# A minibinder on the helical face of an IS200-like domain

The surface this binder covers is mostly helical: a strip of aromatic, methionine and histidine side chains, bordered by lysines and a few loops. It belongs to a transposase IS200-like domain-containing protein from Odoribacter. Every structure and outcome here is a computer prediction, with no laboratory measurement behind it.

Target sequence: MLVCLKRGFGLFLFFTHEGRALMCNFEISFFFCKFDISVSIYLRMPRQARKQSVTAIYHVILRGMDKMSLFYDDNDRKLFLKQLKSQVCPDFEIYCYCLMTNHIHLLVKSNLLSHYMHHIAFVYAMWFNAKYHRKGYLFQDRFRSEGIETENYLIQCFRYILQNPVKAGICRQVSDYRWSSYRLYYNSSASFVNVGFIKNFFSDRIQFEKYLLERNQTSFLEYLSERQMRDERLREMLKALLRGRDIHTLAKDEQKMILRQMLRETDVELRQLARISGVSIGIIRYLNE

Starting binder, 63 residues in three helices: MNEDYVEYARYELKDYTAEEILEFYLDFIENVKESGYDIPEEELEEVHEAFFEIIEIKAKEEE

Here is the predicted structure of the unmutated complex.
């Protein structure tokens, strides 16, 4: 069904699965269009482009281009949360969120992660661009994700996400940040966040709140600094030169050739190349002489 | 990179069907309605044209 919502036209089009076009008002057209389209979209889900988690549970990060703010006011955050809520279904469940100024953390379960995340990110970006008179990309890369395969890692990731505002110095306690899902836990109101799943790992609210005060010792998918972003780009370049091979399994002459090529063709620093390649700084200094 | 709405939508939505892209548009319109912010009519027209240009291309390809 095609719908024209330009002011002053007053004309709506929709069609059935058989492809017949019918004219009706917007609210009726929207209902039938949404219902039929959702069924078609579900049956035509795009192929997954990334490694799938066995549990289908992911830590997801959306980040702005060049540390750009994703939210300028509270209404922008409210709209993003409404967009999240609109996508909740049996194939897309949300356990946790945190809306930082220039990036977003999510803890979600989905067998169709890329579809739902692309929908959320693209629709928000189009609206944000329209509101603020911007063109082009809002998010750097579509999103980043990490599969979560154990219960222990899950609850530690949950804690990490909710602690982000405290770690960033925005607030003193997890409970102080309005734009995370913390306040939805142990709240009598129904919400779009599946709080029951996470709550099953805690005996009561006291244990839950005590756990959220503990410091994380585990490394998680993080918002990267400019140095870390530069390292990631150089790592991809090295990976391309290796053509999927491990640098440590190469013949010594080929290893040296690839490392020299990195030194010649990029602005990589010696310590940086040692870090991304896993080859000692002493060897790399020798090759650079 | 300052691309117009059409080029951005064409790149980001290239792997979706016309029906899926229509759902994206309807959710965009829902966001406009619920935000209470009055986006200028010319801006909304640009977004509308971008979505429907891509929908028409995809619908023809799907025949």
């Amino acid at each position: 069904m095609l719908v024209c919502l330009k002011r002053g036209f007053g004309l709506f089009l929709f069609f059935t699965h058989e492809g017949r076009a019918l004219m009706c008002n917007f609210e009726i057209s929207f209902f039938f269009c949404k219902f039929d389209i959702s069924v078609s979209i579900y049956l035509r889900m795009p192929r997954q482009a990334r490694k799938q988690s066995v549990t289908a549970i992911y830590h997801v990060i959306l980040r702005g281009m060049d540390k750009m703010s994703l939210f300028y006011d509270d209404n922008d955050r409210k709209l993003f949360l409404k967009q999240l809520k609109s996508q909740v279904c049996p194939d897309f469940e949300i356990y946790c969120y945190c809306l930082m100024t220039n990036h977003i953390h999510l803890l979600v379960k989905s067998n169709l992660l890329s579809h739902y995340m692309h929908h959320i990110a693209f629709v928000y970006a189009m609206w944000f661009n329209a509101k603020y008179h911007r063109k082009g990309y809002l998010f750097q890369d579509r999103f980043r994700s990490e599969g979560i395969e154990t219960e222990n890692y899950l609850i530690q990731c949950f804690r990490y996400i909710l602690q982000n505002p405290v770690k960033a110095g925005i607030c003193r306690q997890v409970s102080d940040y309005r734009w995370s899902s913390y306040r939805l836990y142990y709240n009598s109101s129904a919400s779009f966040v599946n709080v029951g799943f996470i709550k099953n790992f805690f005996s009561d609210r006291i244990q839950f709140e005590k756990y959220l005060l503990e410091r994380n010792q585990t490394s998680f998918l993080e918002y990267l600094s400019e140095r870390q972003m530069r390292d990631e780009r150089l790592r991809e370049m090295l990976k391309a030169l290796l053509r999927g091979r491990d640098i440590h399994t190469l013949a010594k002459d080929e290893q040296k050739m690839i490392l020299r090529q990195m030194l010649r063709e990029t602005d990589v620093e010696l310590r940086q190349l040692a870090r991304i390649s896993g080859v000692s700084i002493g060897i790399i200094r020798y090759l650079n002489e | 990179m300052n691309e117009d709405y059409v080029e951005y939508a064409r790149y980001e939505l290239k792997d979706y069907t016309a029906e899926e892209i229509l759902e994206f548009y309807l959710d965009f319109i829902e966001n406009v309605k619920e935000s209470g912010y009055d986006i200028p009519e010319e801006e909304l027209e640009e977004v509308h044209e971008a979505f429907f240009e891509i929908i028409e291309i995809k619908a023809k390809e799907e025949e």

Each variant is made from, and compared with, the best design so far, called the parent.

## Around the target's M126

Should the binder carry F28Y, its predicted affinity falls. In the parent, this helix 2 phenylalanine rests against the target's M126, W127 and A130, while the variant has no reliable pose. The added hydroxyl may be hard to accommodate in such a nonpolar site.

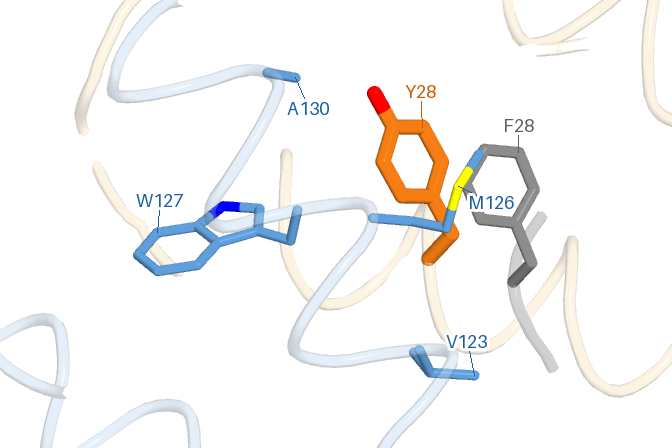
F28Y beside the target's M126, W127 and A130, with the old side chain gray, the new one orange and target residues blue. The close-ups each come from a single predicted structure, whose polar contacts are dashed; a bond that most other predictions lack is treated as absent in the text.

Variant A9I gives a predicted gain in affinity. The helix 1 alanine only grazes the target's F122, whereas isoleucine reaches the target's M126 as the pose shifts. The larger hydrophobic side chain probably fills spare room. This variant becomes the parent.

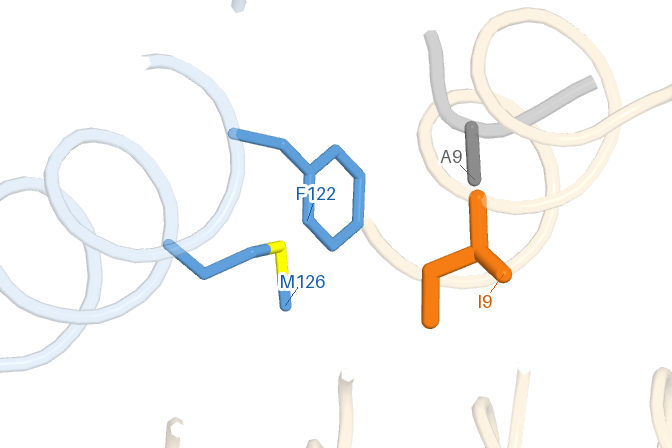
A9I with the target's F122 and M126.

## Polar positions around the hydrophobic strip

Modified by E23W/E43Q, the binder drops sharply in predicted affinity. In the parent, E23 of helix 2 brushes the target's R44 and H119, and E43 of helix 3 lies against the target's A130. The variant cannot be placed with confidence. Added bulk or the loss of negative charge could be responsible.

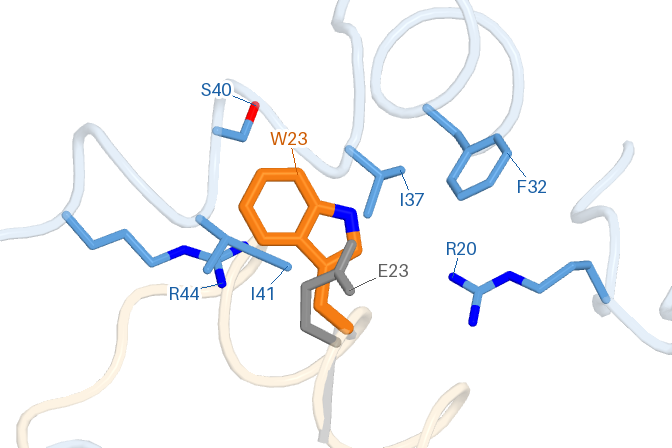
E23W laid onto the parent's pose, near the target's F32, I37 and R44.

The affinity computed for L22I/D27Y/D38W trails far behind the parent's. Before the change, binder L22 touches the target's F32, D27 hydrogen-bonds to the target's H119, and the loop residue D38 forms a salt bridge with the target's K131. No dependable pose remains. Large rings may suit these polar sites poorly, though no replacement is tested alone.

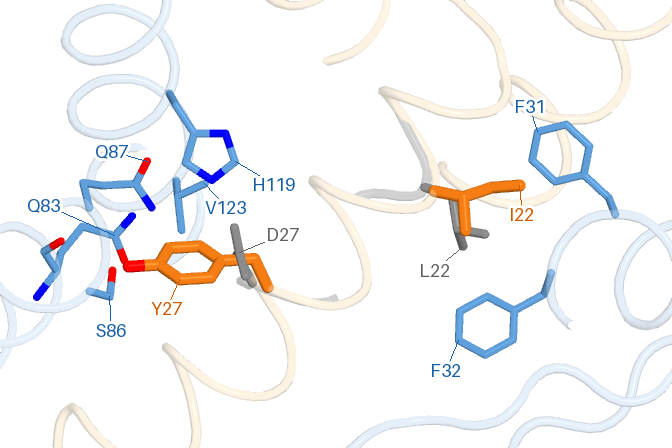
D27Y and L22I laid onto the parent's pose, near the target's F32, H119 and V123.

## Helix 1 and the target's F122

With Y5F, the modelled association deteriorates. Either ring touches the target's M126, but the pose shifts. Binder D4 loses its salt bridge to the target's K135, which pairs with binder E46 instead, and binder Y8 leaves the target's M126. Other contacts form, so the contacts do not fully explain the loss.

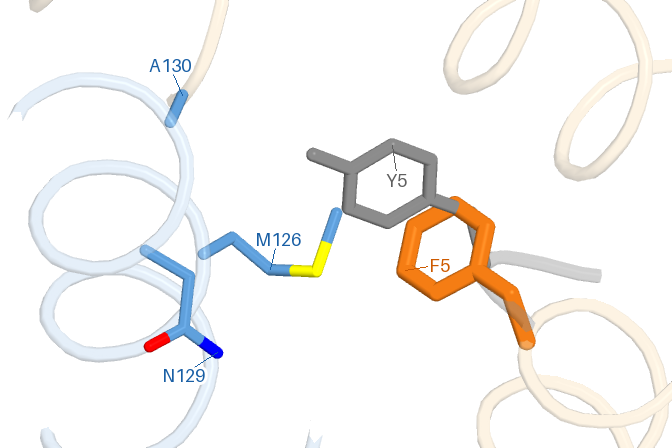
Y5F with the target's M126, N129 and A130.

With E12T, the binder is expected to bind less tightly. The glutamate lies against the target's F122 and Y137, hydrogen-bonds to its H118 and makes a salt bridge with its R142. Threonine keeps only the F122 contact in a shifted pose, suggesting that this position benefits from reach and a polar tip.

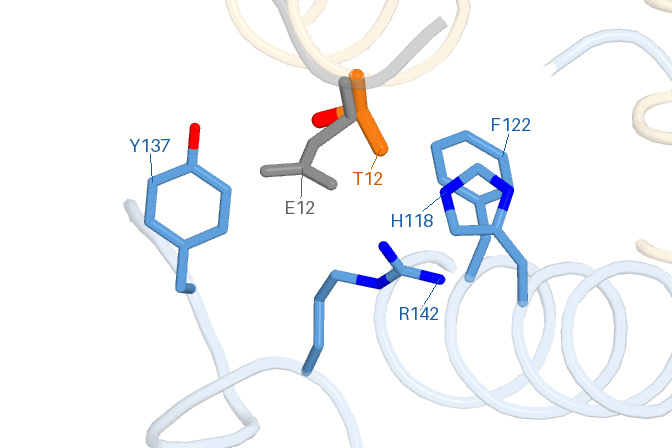
E12T with the target's H118, F122, Y137 and R142.

## From the target's H118 to W127

Should the binder carry F28L/E34D, its predicted affinity declines. It adopts a different pose, with L28 on the target's H119, F122, V123 and M126, away from W127 and A130. Binder D34, shorter than glutamate, loses the salt bridge to the target's K82. Either change could account for the decline.

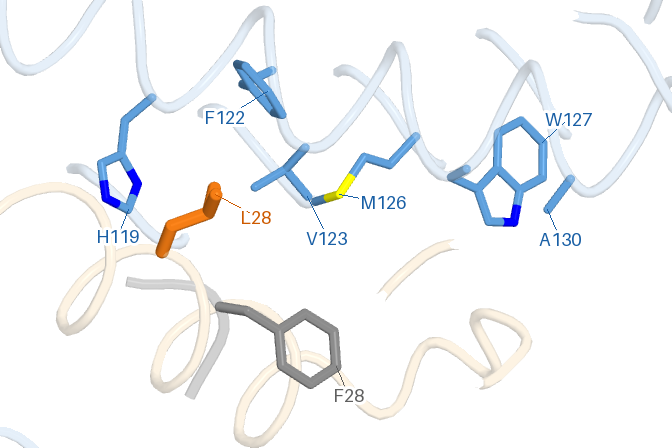
F28L with the target's F122, V123, M126 and W127.

Variant L13N/Y16K/N31L brings a large predicted gain. At the end of helix 1, N13 keeps leucine's contact with the target's F122 and adds a hydrogen bond to its H118. Binder K16 still touches that histidine, although the hydrogen bonds to it from binder Y16 and E12 are gone.

On helix 2, N31 touches the target's L79 and W127, whereas L31 spans its K82, Q83, V123 and W127. As the pose shifts, binder I9 also reaches the target's F122, and binder F24 its H118 and V123. Better hydrophobic packing is a plausible cause, but the credit cannot be divided. All three replacements enter the parent.

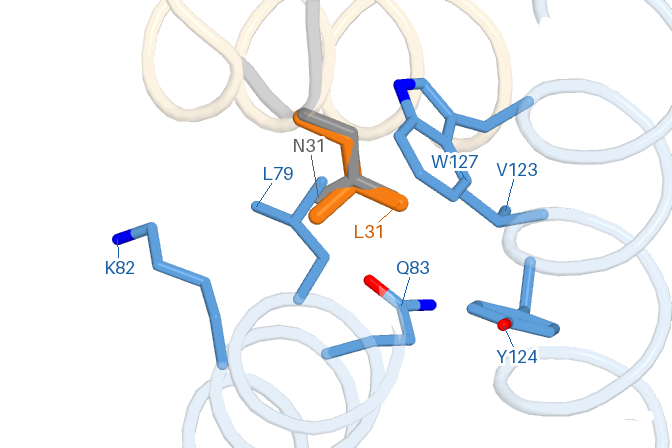
N31L among the target's L79, K82, Q83, V123 and W127.

## The C-terminus and the central helices

When the binder is modified by E63Q, its predicted affinity holds about steady. Neither side chain at this terminal position makes lasting contact with the target, so its charge seems to matter little. The parent is kept.

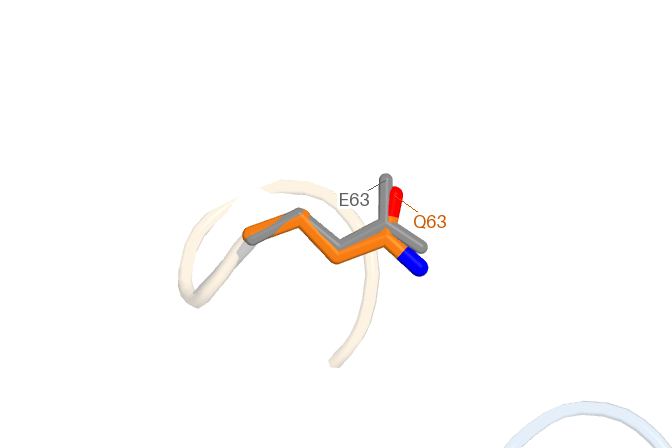
E63Q with the old binder laid onto the new pose, and no target residue close enough to draw.

The affinity modelled for E19S/I29F/L31V falls well short of the parent's. Binder position 19 loses a marginal contact with the target's R44, and position 29 touches the target in neither form. Binder V31 reaches the target's L79 and W127 but gives up K82, Q83 and V123, and binder F24 also leaves V123. Valine may be too short, though the other replacements could contribute.

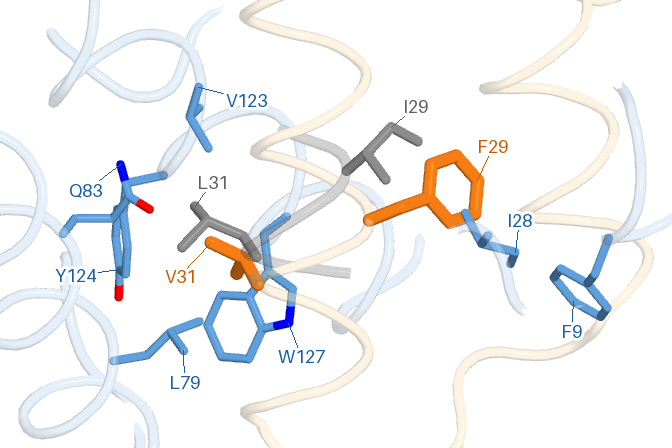
L31V and I29F, with target residues including L79, Q83, V123 and W127.

With Y5G/E12L, the computed association deteriorates badly, and no pose is trustworthy. Glycine removes the ring that rests on the target's M126 and may loosen helix 1. Leucine cannot make the hydrogen bond that E12 forms with the target's Y137 in this parent.

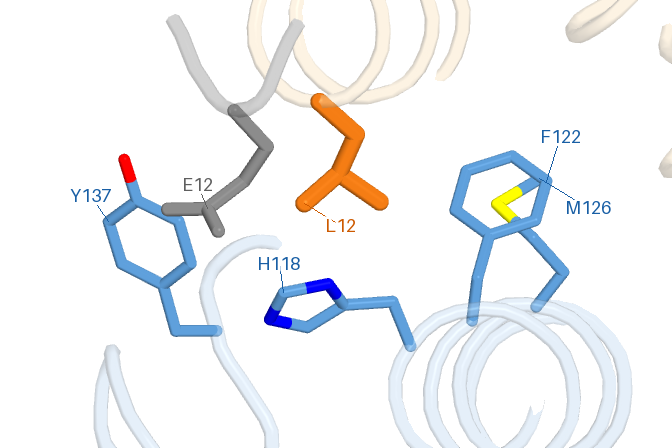
E12L with the target's H118, F122, M126 and Y137.

## The target's outlying phenylalanines and its K82

With L22P/L26F/I29M, the binder is expected to bind much less tightly. In the parent, L22 grazes the target's F26, L26 lies against the target's F30, and I29 has no lasting target contact. The variant's placement is uncertain. Proline may disrupt helix 2, but its effect is not isolated.

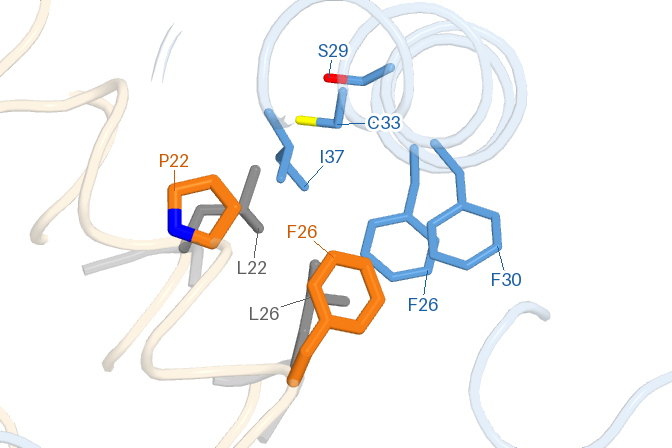
L26F and L22P laid onto the parent's pose, near the target's F26, F30 and C33.

Should the binder carry E34D/F51Y, its predicted affinity falls steeply, leaving no reliable pose. The parent's E34 touches the target's K82, and F51 of helix 3 sits on the target's F122 and M126. A hydroxyl may fit that nonpolar patch poorly, but E34D appears in an earlier weaker variant too, so the cause stays open.

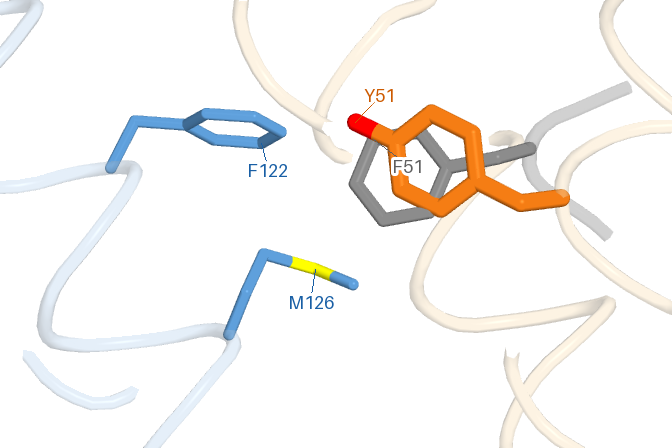
F51Y with the target's F122 and M126.

## From the target's H119 to K131

Variant Y11E/D27S yields a predicted gain. On helix 1, the tyrosine's packing against the target's Y137 dwindles to a light touch from glutamate. On helix 2, serine preserves aspartate's hydrogen bond to the target's H119 and its contact with V123, and now nestles against the histidine as well. A small, neutral polar group may fit better here, although Y11E could equally contribute. Both replacements are carried forward.

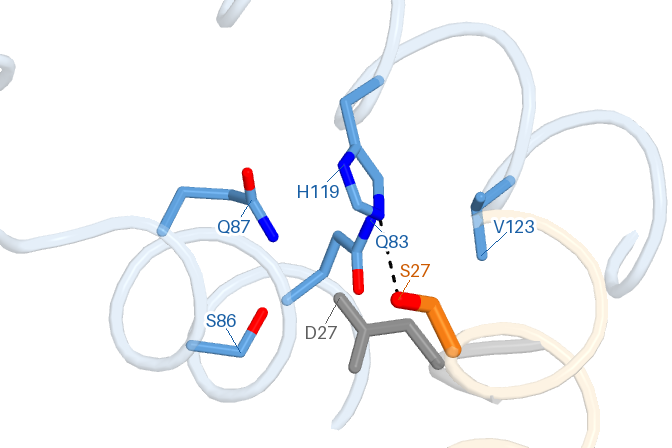
D27S with the target's Q83, H119 and V123.

Modified by F28M/E63G, the binder loses much of its predicted affinity and has no convincing pose. Flexible methionine replaces the ring that lies on the target's M126, W127 and A130. Since binder residue 63 makes no lasting target contact, F28M is the likelier cause, in keeping with the other replacements at position 28.

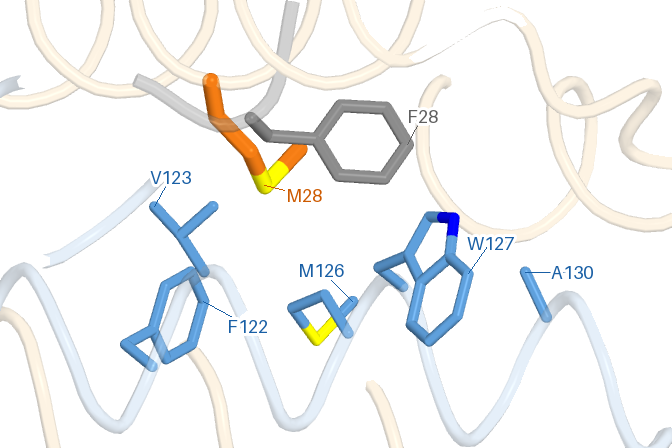
F28M with the target's M126, W127 and A130.

The affinity predicted for E19A/I39V roughly equals the parent's. Binder position 19 trades a faint contact with the target's L43 for one with its I37. In the loop after helix 2, V39 keeps the target's A130 and K131 but loses W127, which gains a hydrogen bond from binder D38. These changes may offset each other, and the parent stays.

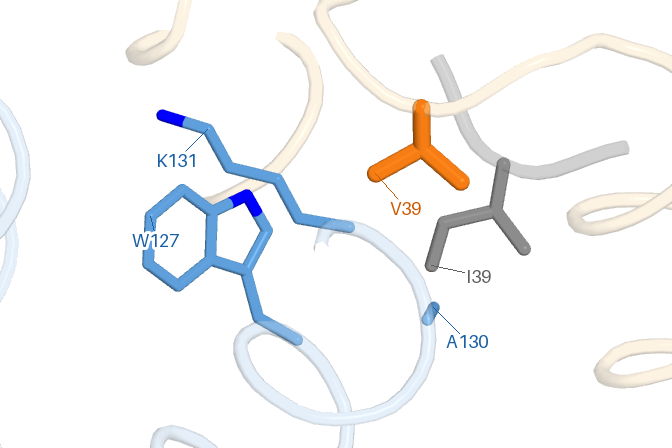
I39V with the target's W127, A130 and K131.

## Away from the main contact surface

With T17I/A59M, the modelled association weakens greatly, and the pose becomes unreliable. Neither T17, in the binder's first loop, nor A59, in helix 3, steadily touches the target in the parent. The contacts do not explain this result, though an effect on the binder's own fold is possible.

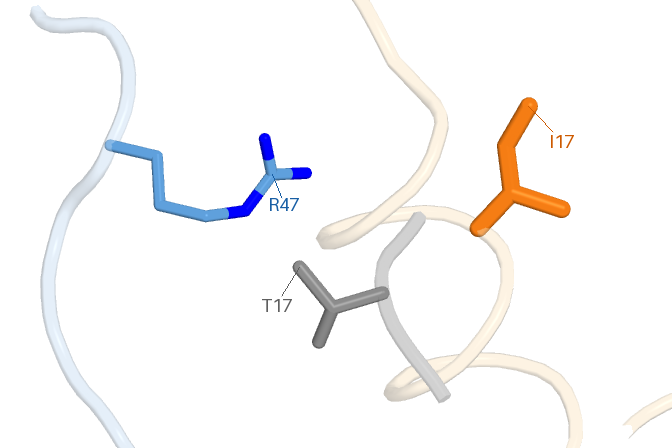
T17I laid onto the parent's pose, near the target's R47.

## What the target wants from a binder

The best design overall carries A9I/Y11E/L13N/Y16K/D27S/N31L. It is predicted to bind far better than the starting design, and its interface is modelled with confidence.

Final sequence: MNEDYVEYIREENKDKTAEEILEFYLSFIELVKESGYDIPEEELEEVHEAFFEIIEIKAKEEE

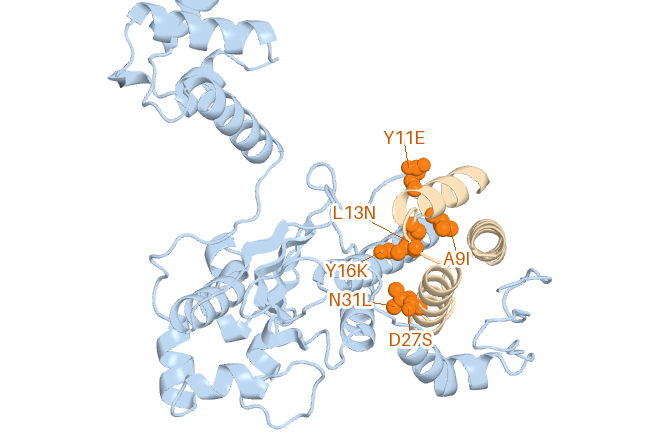
The whole final complex, with the target pale blue, the binder pale orange and side chains that differ from the start as orange spheres.

The predictions favor hydrophobic cover over the target's F122, V123, M126, W127 and A130. The binder supplies it with Y5, Y8, I9, F24, F28, L31 and F51. Single replacements support isoleucine over alanine at 9, and tyrosine at 5 and phenylalanine at 28 over their closest aromatic relatives. Leucine at 31 and phenylalanine at 51 are supported only by combined changes.

Around that core, the models favor polar partners: binder N13 for the target's H118, S27 for its H119 and the long E12 for its Y137. Of these, only position 12 is varied alone. The binder's acidic D4, E34 and D38 pair with the target's K135, K82 and K131, respectively.

The predictions argue against replacing binder F28 or shortening E12. More tentatively, they discourage large aromatics at binder positions 23, 27 and 38, shorter side chains at 31 and 34, and glycine or proline within the helices. Positions 19, 39 and 63 appear to tolerate modest changes, but lying outside the interface does not guarantee that a residue can be freely replaced.